# Fitting a nanobody to a D-alanyl carrier protein

The site on this D-alanyl carrier protein from Viridibacillus poses a chemical problem: greasy phenylalanine and isoleucine side chains lie beside hydroxyl groups and charges. A binder must cover the oily parts without leaving polar groups stranded away from water.

Target sequence: MEKQKVYELLAEVCQEDVVVEQPDIDLFEEGLLDSFGIITFLVEVEEKFGISVSITEFTREEWNTPNRIAEQLAERV

Starting nanobody: QVQLQESGGGLVQPGGSLRLSCAASGSTISDYVLGWYRQPPGKQREWVATINDGGRTLYADSVKGRFAISRDNAKNTVYLQMNDLKPEDTAVYYCNALKDLALSWGQGTQVTVSS

The predicted pose of the binder on its target:
Amino acid sequence: MEKQKVYELLAEVCQEDVVVEQPDIDLFEEGLLDSFGIITFLVEVEEKFGISVSITEFTREEWNTPNRIAEQLAERV
Amino acid sequence: QVQLQESGGGLVQPGGSLRLSCAASGSTISDYVLGWYRQPPGKQREWVATINDGGRTLYADSVKGRFAISRDNAKNTVYLQMNDLKPEDTAVYYCNALKDLALSWGQGTQVTVSS
Repeated sequence: MEKQKVYELLAEVCQEDVVVEQPDIDLFEEGLLDSFGIITFLVEVEEKFGISVSITEFTREEWNTPNRIAEQLAERV
Repeated sequence: QVQLQESGGGLVQPGGSLRLSCAASGSTISDYVLGWYRQPPGKQREWVATINDGGRTLYADSVKGRFAISRDNAKNTVYLQMNDLKPEDTAVYYCNALKDLALSWGQGTQVTVSS
């Protein structure tokens, strides 16, 4: 339900529309999301969606694409 | 590998101020994203503030206008100035350093705000 909203927030944080266009793009390999961007994203997720995610939960293995990020957030609704 | 050690915690009355320091060793912090987190008694660790390598800052709503994060790369140190302290600010405060998703934590310093 909320995947498109997650993609749009990521695109805003990354300042790149490819995040919406290619939801399986690897955000770290492509240099689209850096450490400060991750913090900004998590702050915005809590403000906009009411979902609290600790920085220690955010891993490359499970959070490396827009689609996987959306899936992780959906599990916490 | 960067190692972090906090200092400056203590007991303070409501409305008081403290300045926390976090000294880094083993690596320079100039290209790290640095942050402060806190763990109140019986609660999970929560985010307080972050500063990037260019000096941009973010704050939790609960501390905006009262706390200020800063960095001194020449001293390899990050600071948290805490003003107008409230009992709910009581916690163990941790600094962290983040580079390329590699996360390092300090051991924590206790801040107690009590009359």

All structures and binding outcomes here are model outputs rather than measurements. Numbering is sequential along each chain, not by an antibody scheme. Each trial mutates the best design so far, called the template.

## Trial 1: Position 58

Problem: Does mutating leucine 58 to glycine affect predicted binding?

Solution: It seems to: predicted binding weakens greatly, and the template stays. Leu58, in the binder's CDR2 loop, rests against target Phe36, whereas the variant has no reliable pose. Glycine probably removes useful nonpolar cover and may loosen the backbone.

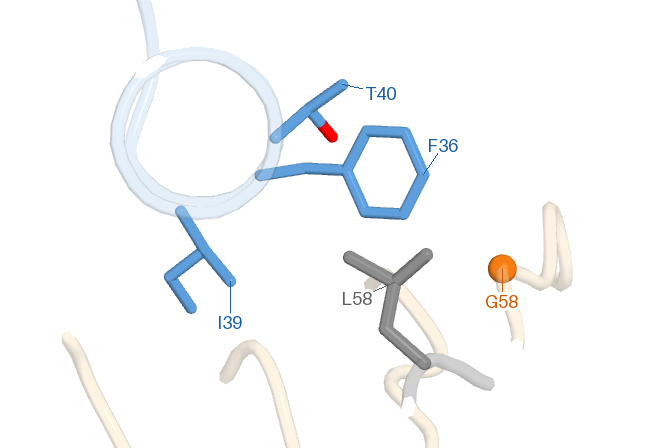
Leucine 58 to glycine near target Phe36, Ile39 and Thr40, with the old side chain gray, the new orange and target residues blue. Throughout, dashed lines are the polar contacts of just the one model drawn; only those that persist from model to model count as bonds in the text.

## Trial 2: Positions 56 and 101

Problem: Does mutating arginine 56 to leucine and leucine 101 to phenylalanine leave less predicted affinity?

Solution: No, the variant holds more and becomes the template. In CDR2, Leu56 meets target Phe36 as arginine did, but without a charge. In CDR3, Phe101 keeps target Phe28, Ile38 and Arg60 and adds Phe58 and Thr59. Binder Leu98 also reaches target Ile55. This trial cannot credit either mutation alone.

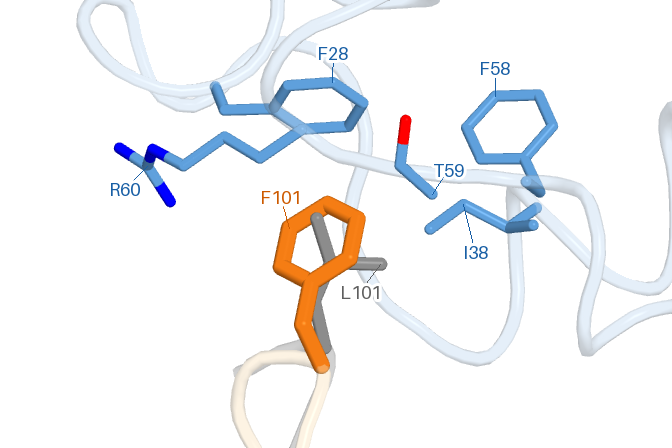
Leucine 101 to phenylalanine among target Phe28, Ile38, Phe58, Thr59 and Arg60.

## Trial 3: Positions 56 and 96

Problem: Does mutating leucine 56 to arginine and asparagine 96 to glycine make a weaker predicted binder?

Solution: Yes, much weaker, so both are dropped. In the template, Leu56 lies against target Phe36 and CDR3's Asn96 grazes target Ile55; the variant cannot be placed with confidence. The restored charge, a looser CDR3 or both could be responsible.

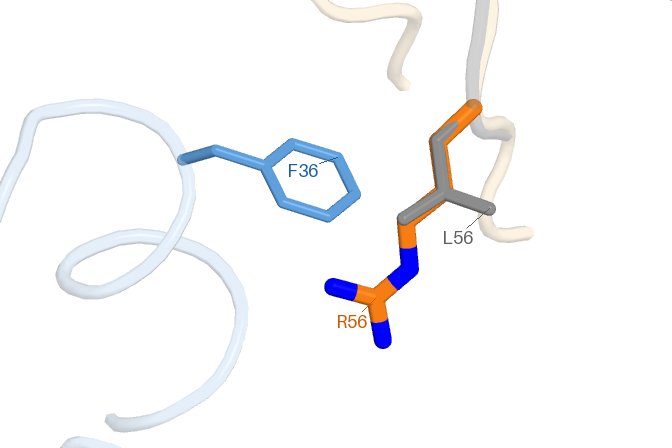
Leucine 56 to arginine beside target Phe36, overlaid on the template's pose.

## Trial 4: Position 33

Problem: What is the predicted outcome of valine 33 to threonine?

Solution: An improvement, and Thr33 joins the template. Both residues touch target Ser35 and Phe36 from CDR1. Threonine has valine's shape but swaps a methyl for a hydroxyl, which may suit the polar groups there.

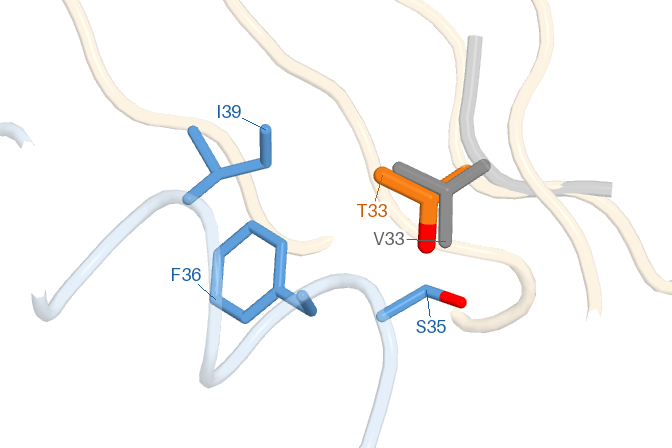
Valine 33 to threonine near target Ser35, Phe36 and Ile39.

## Trial 5: Position 101

Problem: Is phenylalanine 101 to leucine predicted to give stronger binding, weaker binding or no change?

Solution: Essentially no change, so Phe101 stays. Leucine gives up target Phe58 and Thr59 while keeping Phe28, Ile38 and Arg60. The ring's extra reach apparently adds little, suggesting that Leu56 supplies the gain in trial 2.

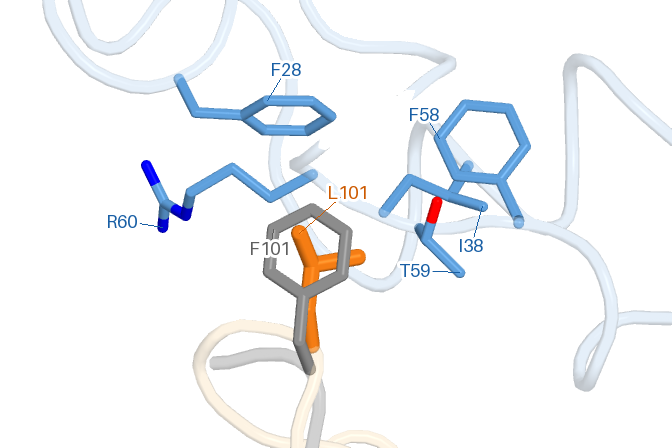
Phenylalanine 101 to leucine among target Phe28, Ile38, Phe58, Thr59 and Arg60.

## Trial 6: Positions 58 and 98

Problem: With leucine 58 to tyrosine and leucine 98 to isoleucine, is predicted binding tighter or looser than the template's?

Solution: Far looser, and neither is kept. The template's Leu58 now touches target Phe36 and Thr40, while Leu98, in CDR3, touches target Ser35 and Ile55. The variant's pose is uncertain. Either tyrosine's bulk or isoleucine's branching near the backbone might disturb the fit.

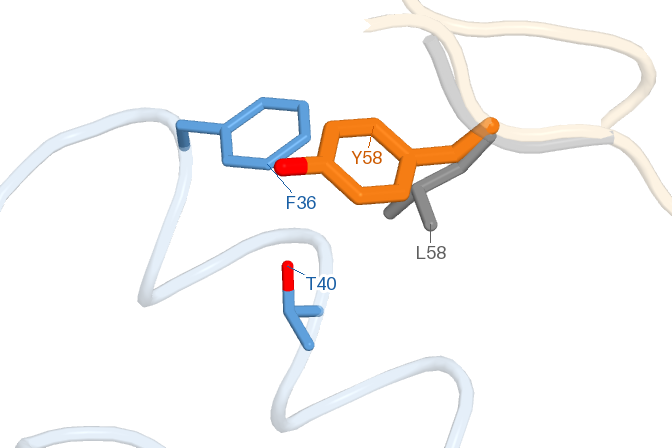
Leucine 58 to tyrosine near target Phe36 and Thr40, overlaid on the template's pose.

## Trial 7: Position 101

Problem: Does phenylalanine 101 to glycine affect predicted binding?

Solution: It doesn't appear to, and the template stands. Gly101 loses the ring's packing and only brushes target Arg60. Binder Leu58 also leaves target Thr40, and Leu98 leaves target Ile55. The contacts do not explain this tolerance, but the ring seems dispensable.

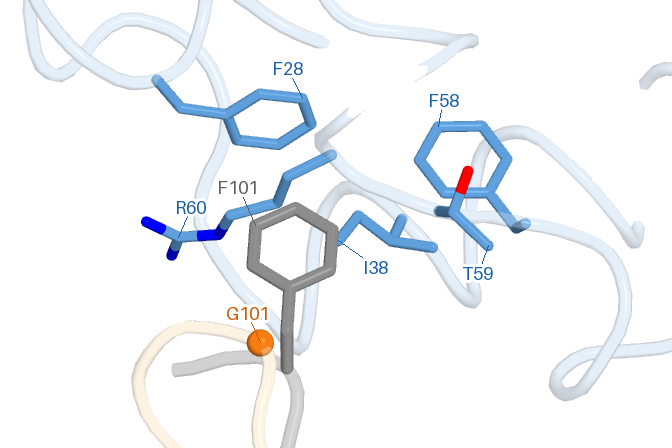
Phenylalanine 101 to glycine among target Phe28, Ile38, Phe58, Thr59 and Arg60.

## Trial 8: Positions 58 and 98

Problem: Does mutating leucine 58 to histidine and leucine 98 to isoleucine leave less predicted affinity?

Solution: Yes, far less, and both leucines stay. No dependable pose replaces their contacts with target Phe36, Thr40, Ser35 and Ile55. Polar histidine may cover Phe36 poorly, but Ile98, shared with trial 6, could equally be the cause.

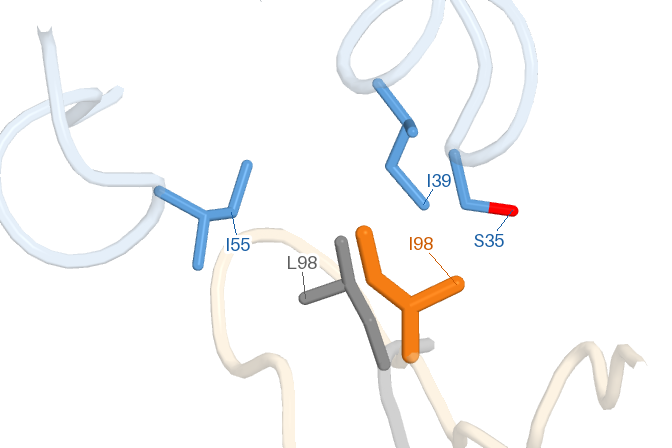
Leucine 98 to isoleucine near target Ser35, Ile39 and Ile55.

## Trial 9: Positions 56 and 58

Problem: Does mutating leucine 56 to phenylalanine and leucine 58 to serine make a weaker predicted binder?

Solution: Yes, by a wide margin, so the template remains. Both leucines flank target Phe36, and without them the model settles on no clear pose. Small, polar serine plausibly loses cover as glycine does, though Phe56's share is unknown.

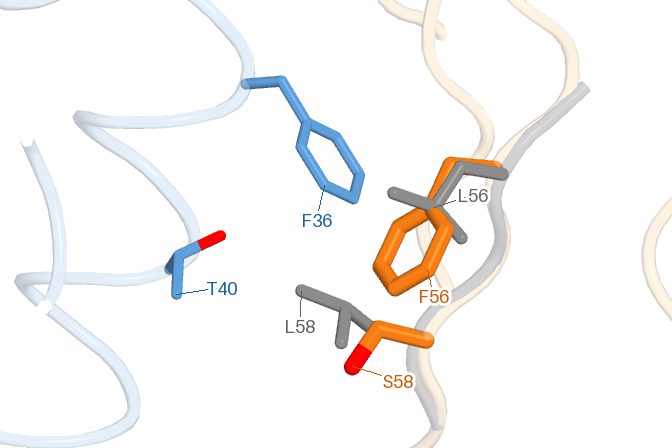
Leucine 56 to phenylalanine and leucine 58 to serine near target Phe36 and Thr40, overlaid on the template's pose.

## Trial 10: Position 100

Problem: What is the predicted outcome of aspartate 100 to methionine?

Solution: A reduction, so CDR3 keeps Asp100. Aspartate only skims target Ser35, whereas Met100 makes a backbone hydrogen bond to it. However, binder Leu58 loses target Thr40, and Phe101 loses target Ile38. Removing a negative charge near target Arg60 may also hurt.

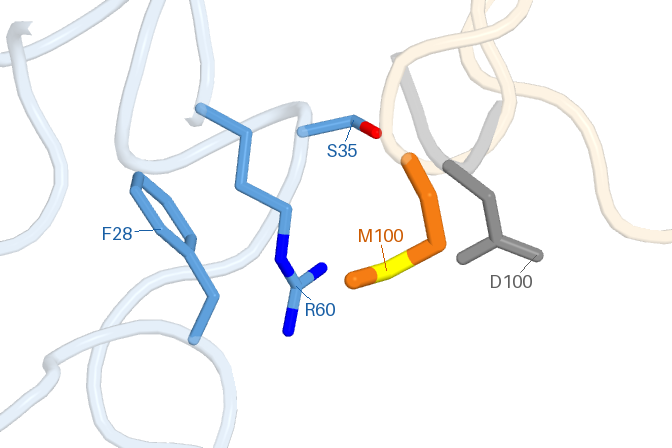
Aspartate 100 to methionine near target Phe28, Ser35 and Arg60.

## Trial 11: Position 52

Problem: Is asparagine 52 to leucine predicted to give stronger binding, weaker binding or no change?

Solution: Much weaker binding, and Asn52 stays. It sits against target Phe36 from CDR2, while the leucine variant lacks a trustworthy pose. A greasier residue might seem suitable, but the amide may help hold the loop's shape.

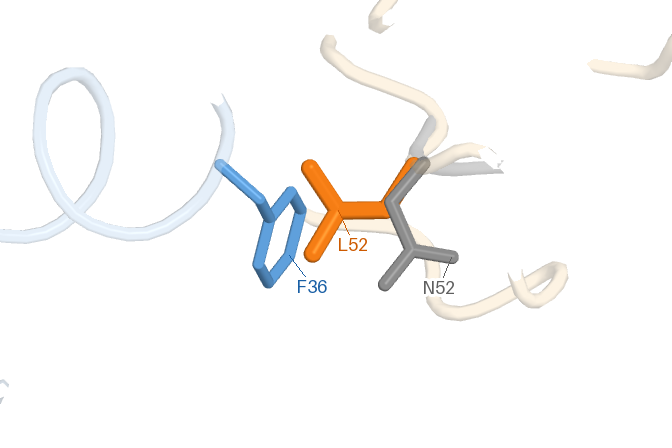
Asparagine 52 to leucine beside target Phe36, overlaid on the template's pose.

## Trial 12: Position 101

Problem: With phenylalanine 101 to glutamine, is predicted binding tighter or looser?

Solution: Far looser, leaving the template unchanged. Of the ring's partners, Gln101 keeps only target Arg60. Since glycine is tolerated, lost packing is an unlikely explanation; a polar amide beside this greasy patch is more plausible.

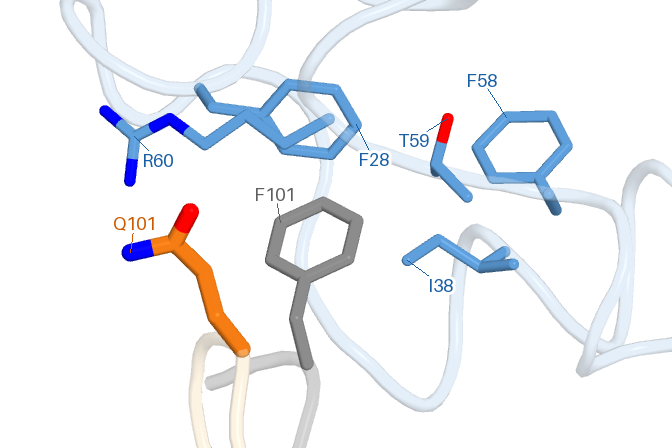
Phenylalanine 101 to glutamine among target Phe28, Ile38, Phe58, Thr59 and Arg60.

## Trial 13: Positions 52 and 98

Problem: Does mutating asparagine 52 to leucine and leucine 98 to tyrosine affect predicted binding?

Solution: It seems to: predicted binding falls sharply, and the pair is discarded. The original residues touch target Phe36, Ser35 and Ile55, but the variant's placement is unresolved. Leu52 alone does similar damage, so this says little about Tyr98.

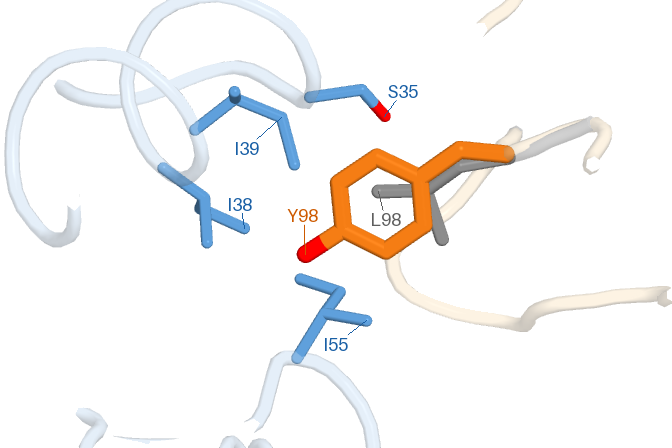
Leucine 98 to tyrosine near target Ser35, Ile38, Ile39 and Ile55, overlaid on the template's pose.

## Trial 14: Position 52

Problem: Does asparagine 52 to aspartate leave less predicted affinity?

Solution: Yes, much less, and it is not kept. Asp52 still touches target Phe36, but binder Leu58 and Leu98 lose target Thr40 and Ile55, respectively. Together with leucine's result, this suggests a need for the neutral amide, beyond size or polarity alone.

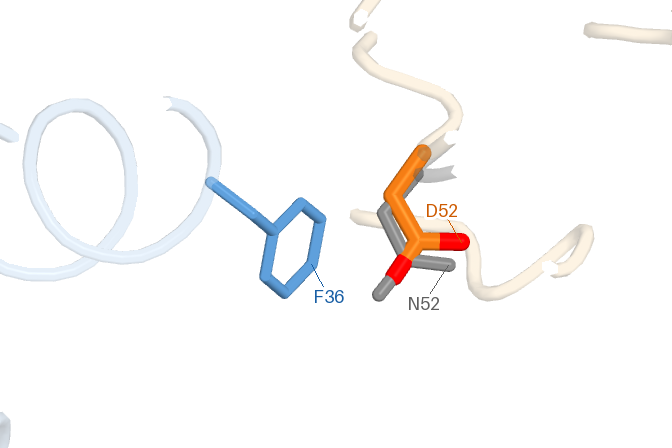
Asparagine 52 to aspartate beside target Phe36.

## Trial 15: Position 98

Problem: Does leucine 98 to tyrosine make a weaker predicted binder?

Solution: No, a stronger one, which becomes the template. Tyr98 keeps target Ser35 and Ile55 and adds Ile38 and Ile39, although binder Thr33 slips off Ser35. The broad ring probably covers these isoleucines better, a benefit that Leu52 masks in trial 13.

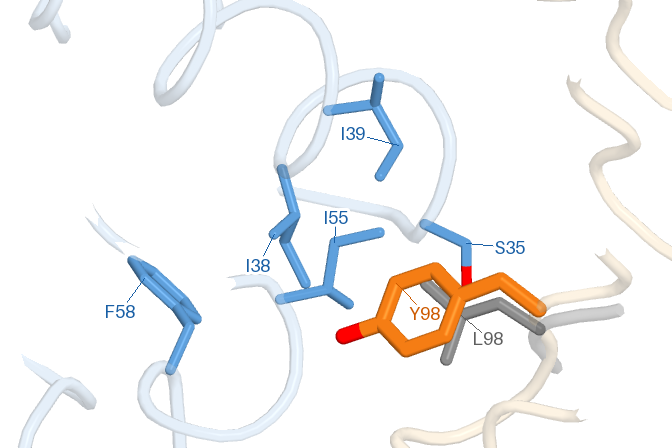
Leucine 98 to tyrosine among target Ser35, Ile38, Ile39, Ile55 and Phe58.

## Trial 16: Position 28

Problem: What is the predicted outcome of threonine 28 to serine?

Solution: No meaningful shift, so Thr28 stays. Neither residue makes lasting contact with the target from this CDR1 position, so the lost methyl presumably matters little.

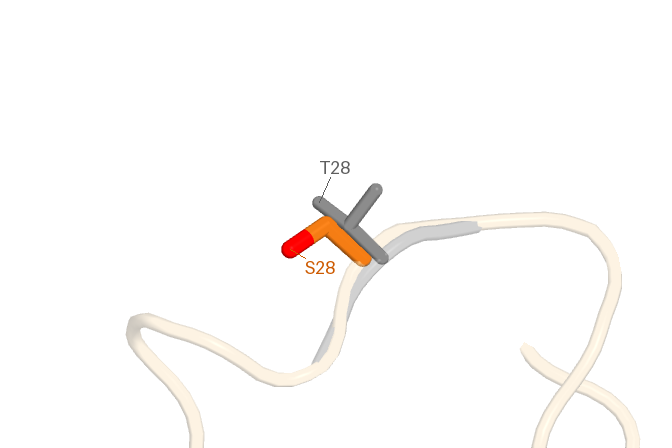
Threonine 28 to serine, with no target residue near enough to draw.

## Trial 17: Position 101

Problem: Is phenylalanine 101 to tyrosine predicted to give stronger binding, weaker binding or no change?

Solution: Much weaker binding, and Phe101 remains. Tyr101 keeps target Phe28, Ile38 and Arg60 but loses Phe58 and Thr59, while binder Tyr98 loses target Ile39. Leucine keeps the same partners without penalty, so the hydroxyl is the likely burden, echoing glutamine.

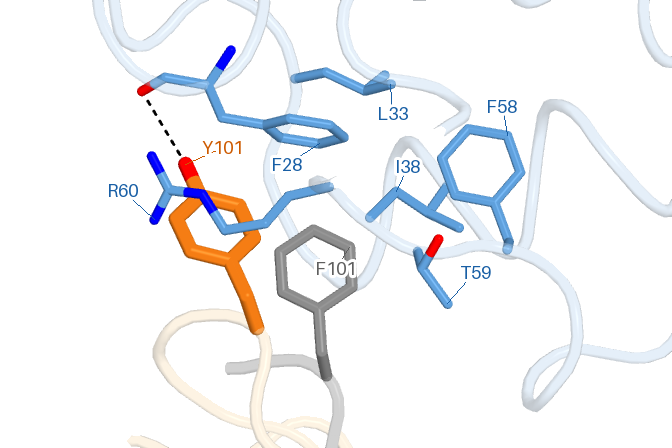
Phenylalanine 101 to tyrosine among target Phe28, Leu33, Ile38, Phe58, Thr59 and Arg60.

## Trial 18: Position 99

Problem: With lysine 99 to tyrosine, is predicted binding tighter or looser?

Solution: Tighter, and Tyr99 is kept. Both CDR3 residues merely graze target Ser35, so the effect looks indirect. Binder Asp100 gains a salt bridge with target Arg60 and a backbone hydrogen bond to Ser35. Binder Thr33 regains Ser35, while Leu58 leaves target Phe36. Removing lysine's charge may free the neighbouring aspartate.

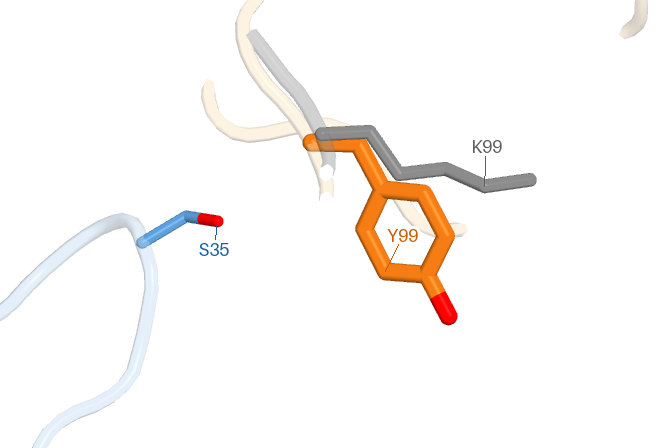
Lysine 99 to tyrosine beside target Ser35.

## What this target wants

The best design carries Thr33, Leu56, Tyr98, Tyr99 and Phe101. It is predicted to bind far better than the start, with a confidently modelled interface.

Final nanobody: QVQLQESGGGLVQPGGSLRLSCAASGSTISDYTLGWYRQPPGKQREWVATINDGGLTLYADSVKGRFAISRDNAKNTVYLQMNDLKPEDTAVYYCNAYYDFALSWGQGTQVTVSS

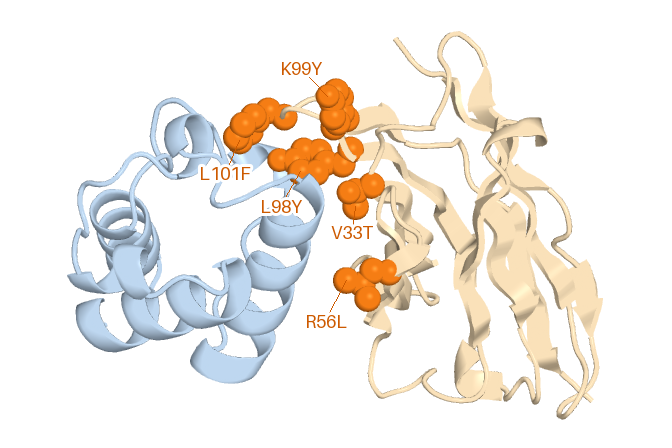
The final complex, with the target pale blue, the binder pale orange and the changed side chains as orange spheres.

Around target Phe36, the predictions favor small, polar Thr33, which hydrogen-bonds to its backbone, alongside neutral Asn52 and nonpolar Leu56. They also favor keeping Leu58, which ends up against target Thr40. Binder Thr50, Trp47 and Leu103 add packing and Asp61 lies near the like charge of target Glu47, but all four are untested.

In CDR3, the predictions favor a tyrosine ring at 98 across target Ile38, Ile39 and Ile55, tyrosine over lysine at 99, and aspartate at 100 facing target Arg60. Position 101 accepts phenylalanine, leucine or even glycine. They disfavor polar side chains at 101, methionine at 100, leucine or aspartate at 52, and stripping the side chain from 58.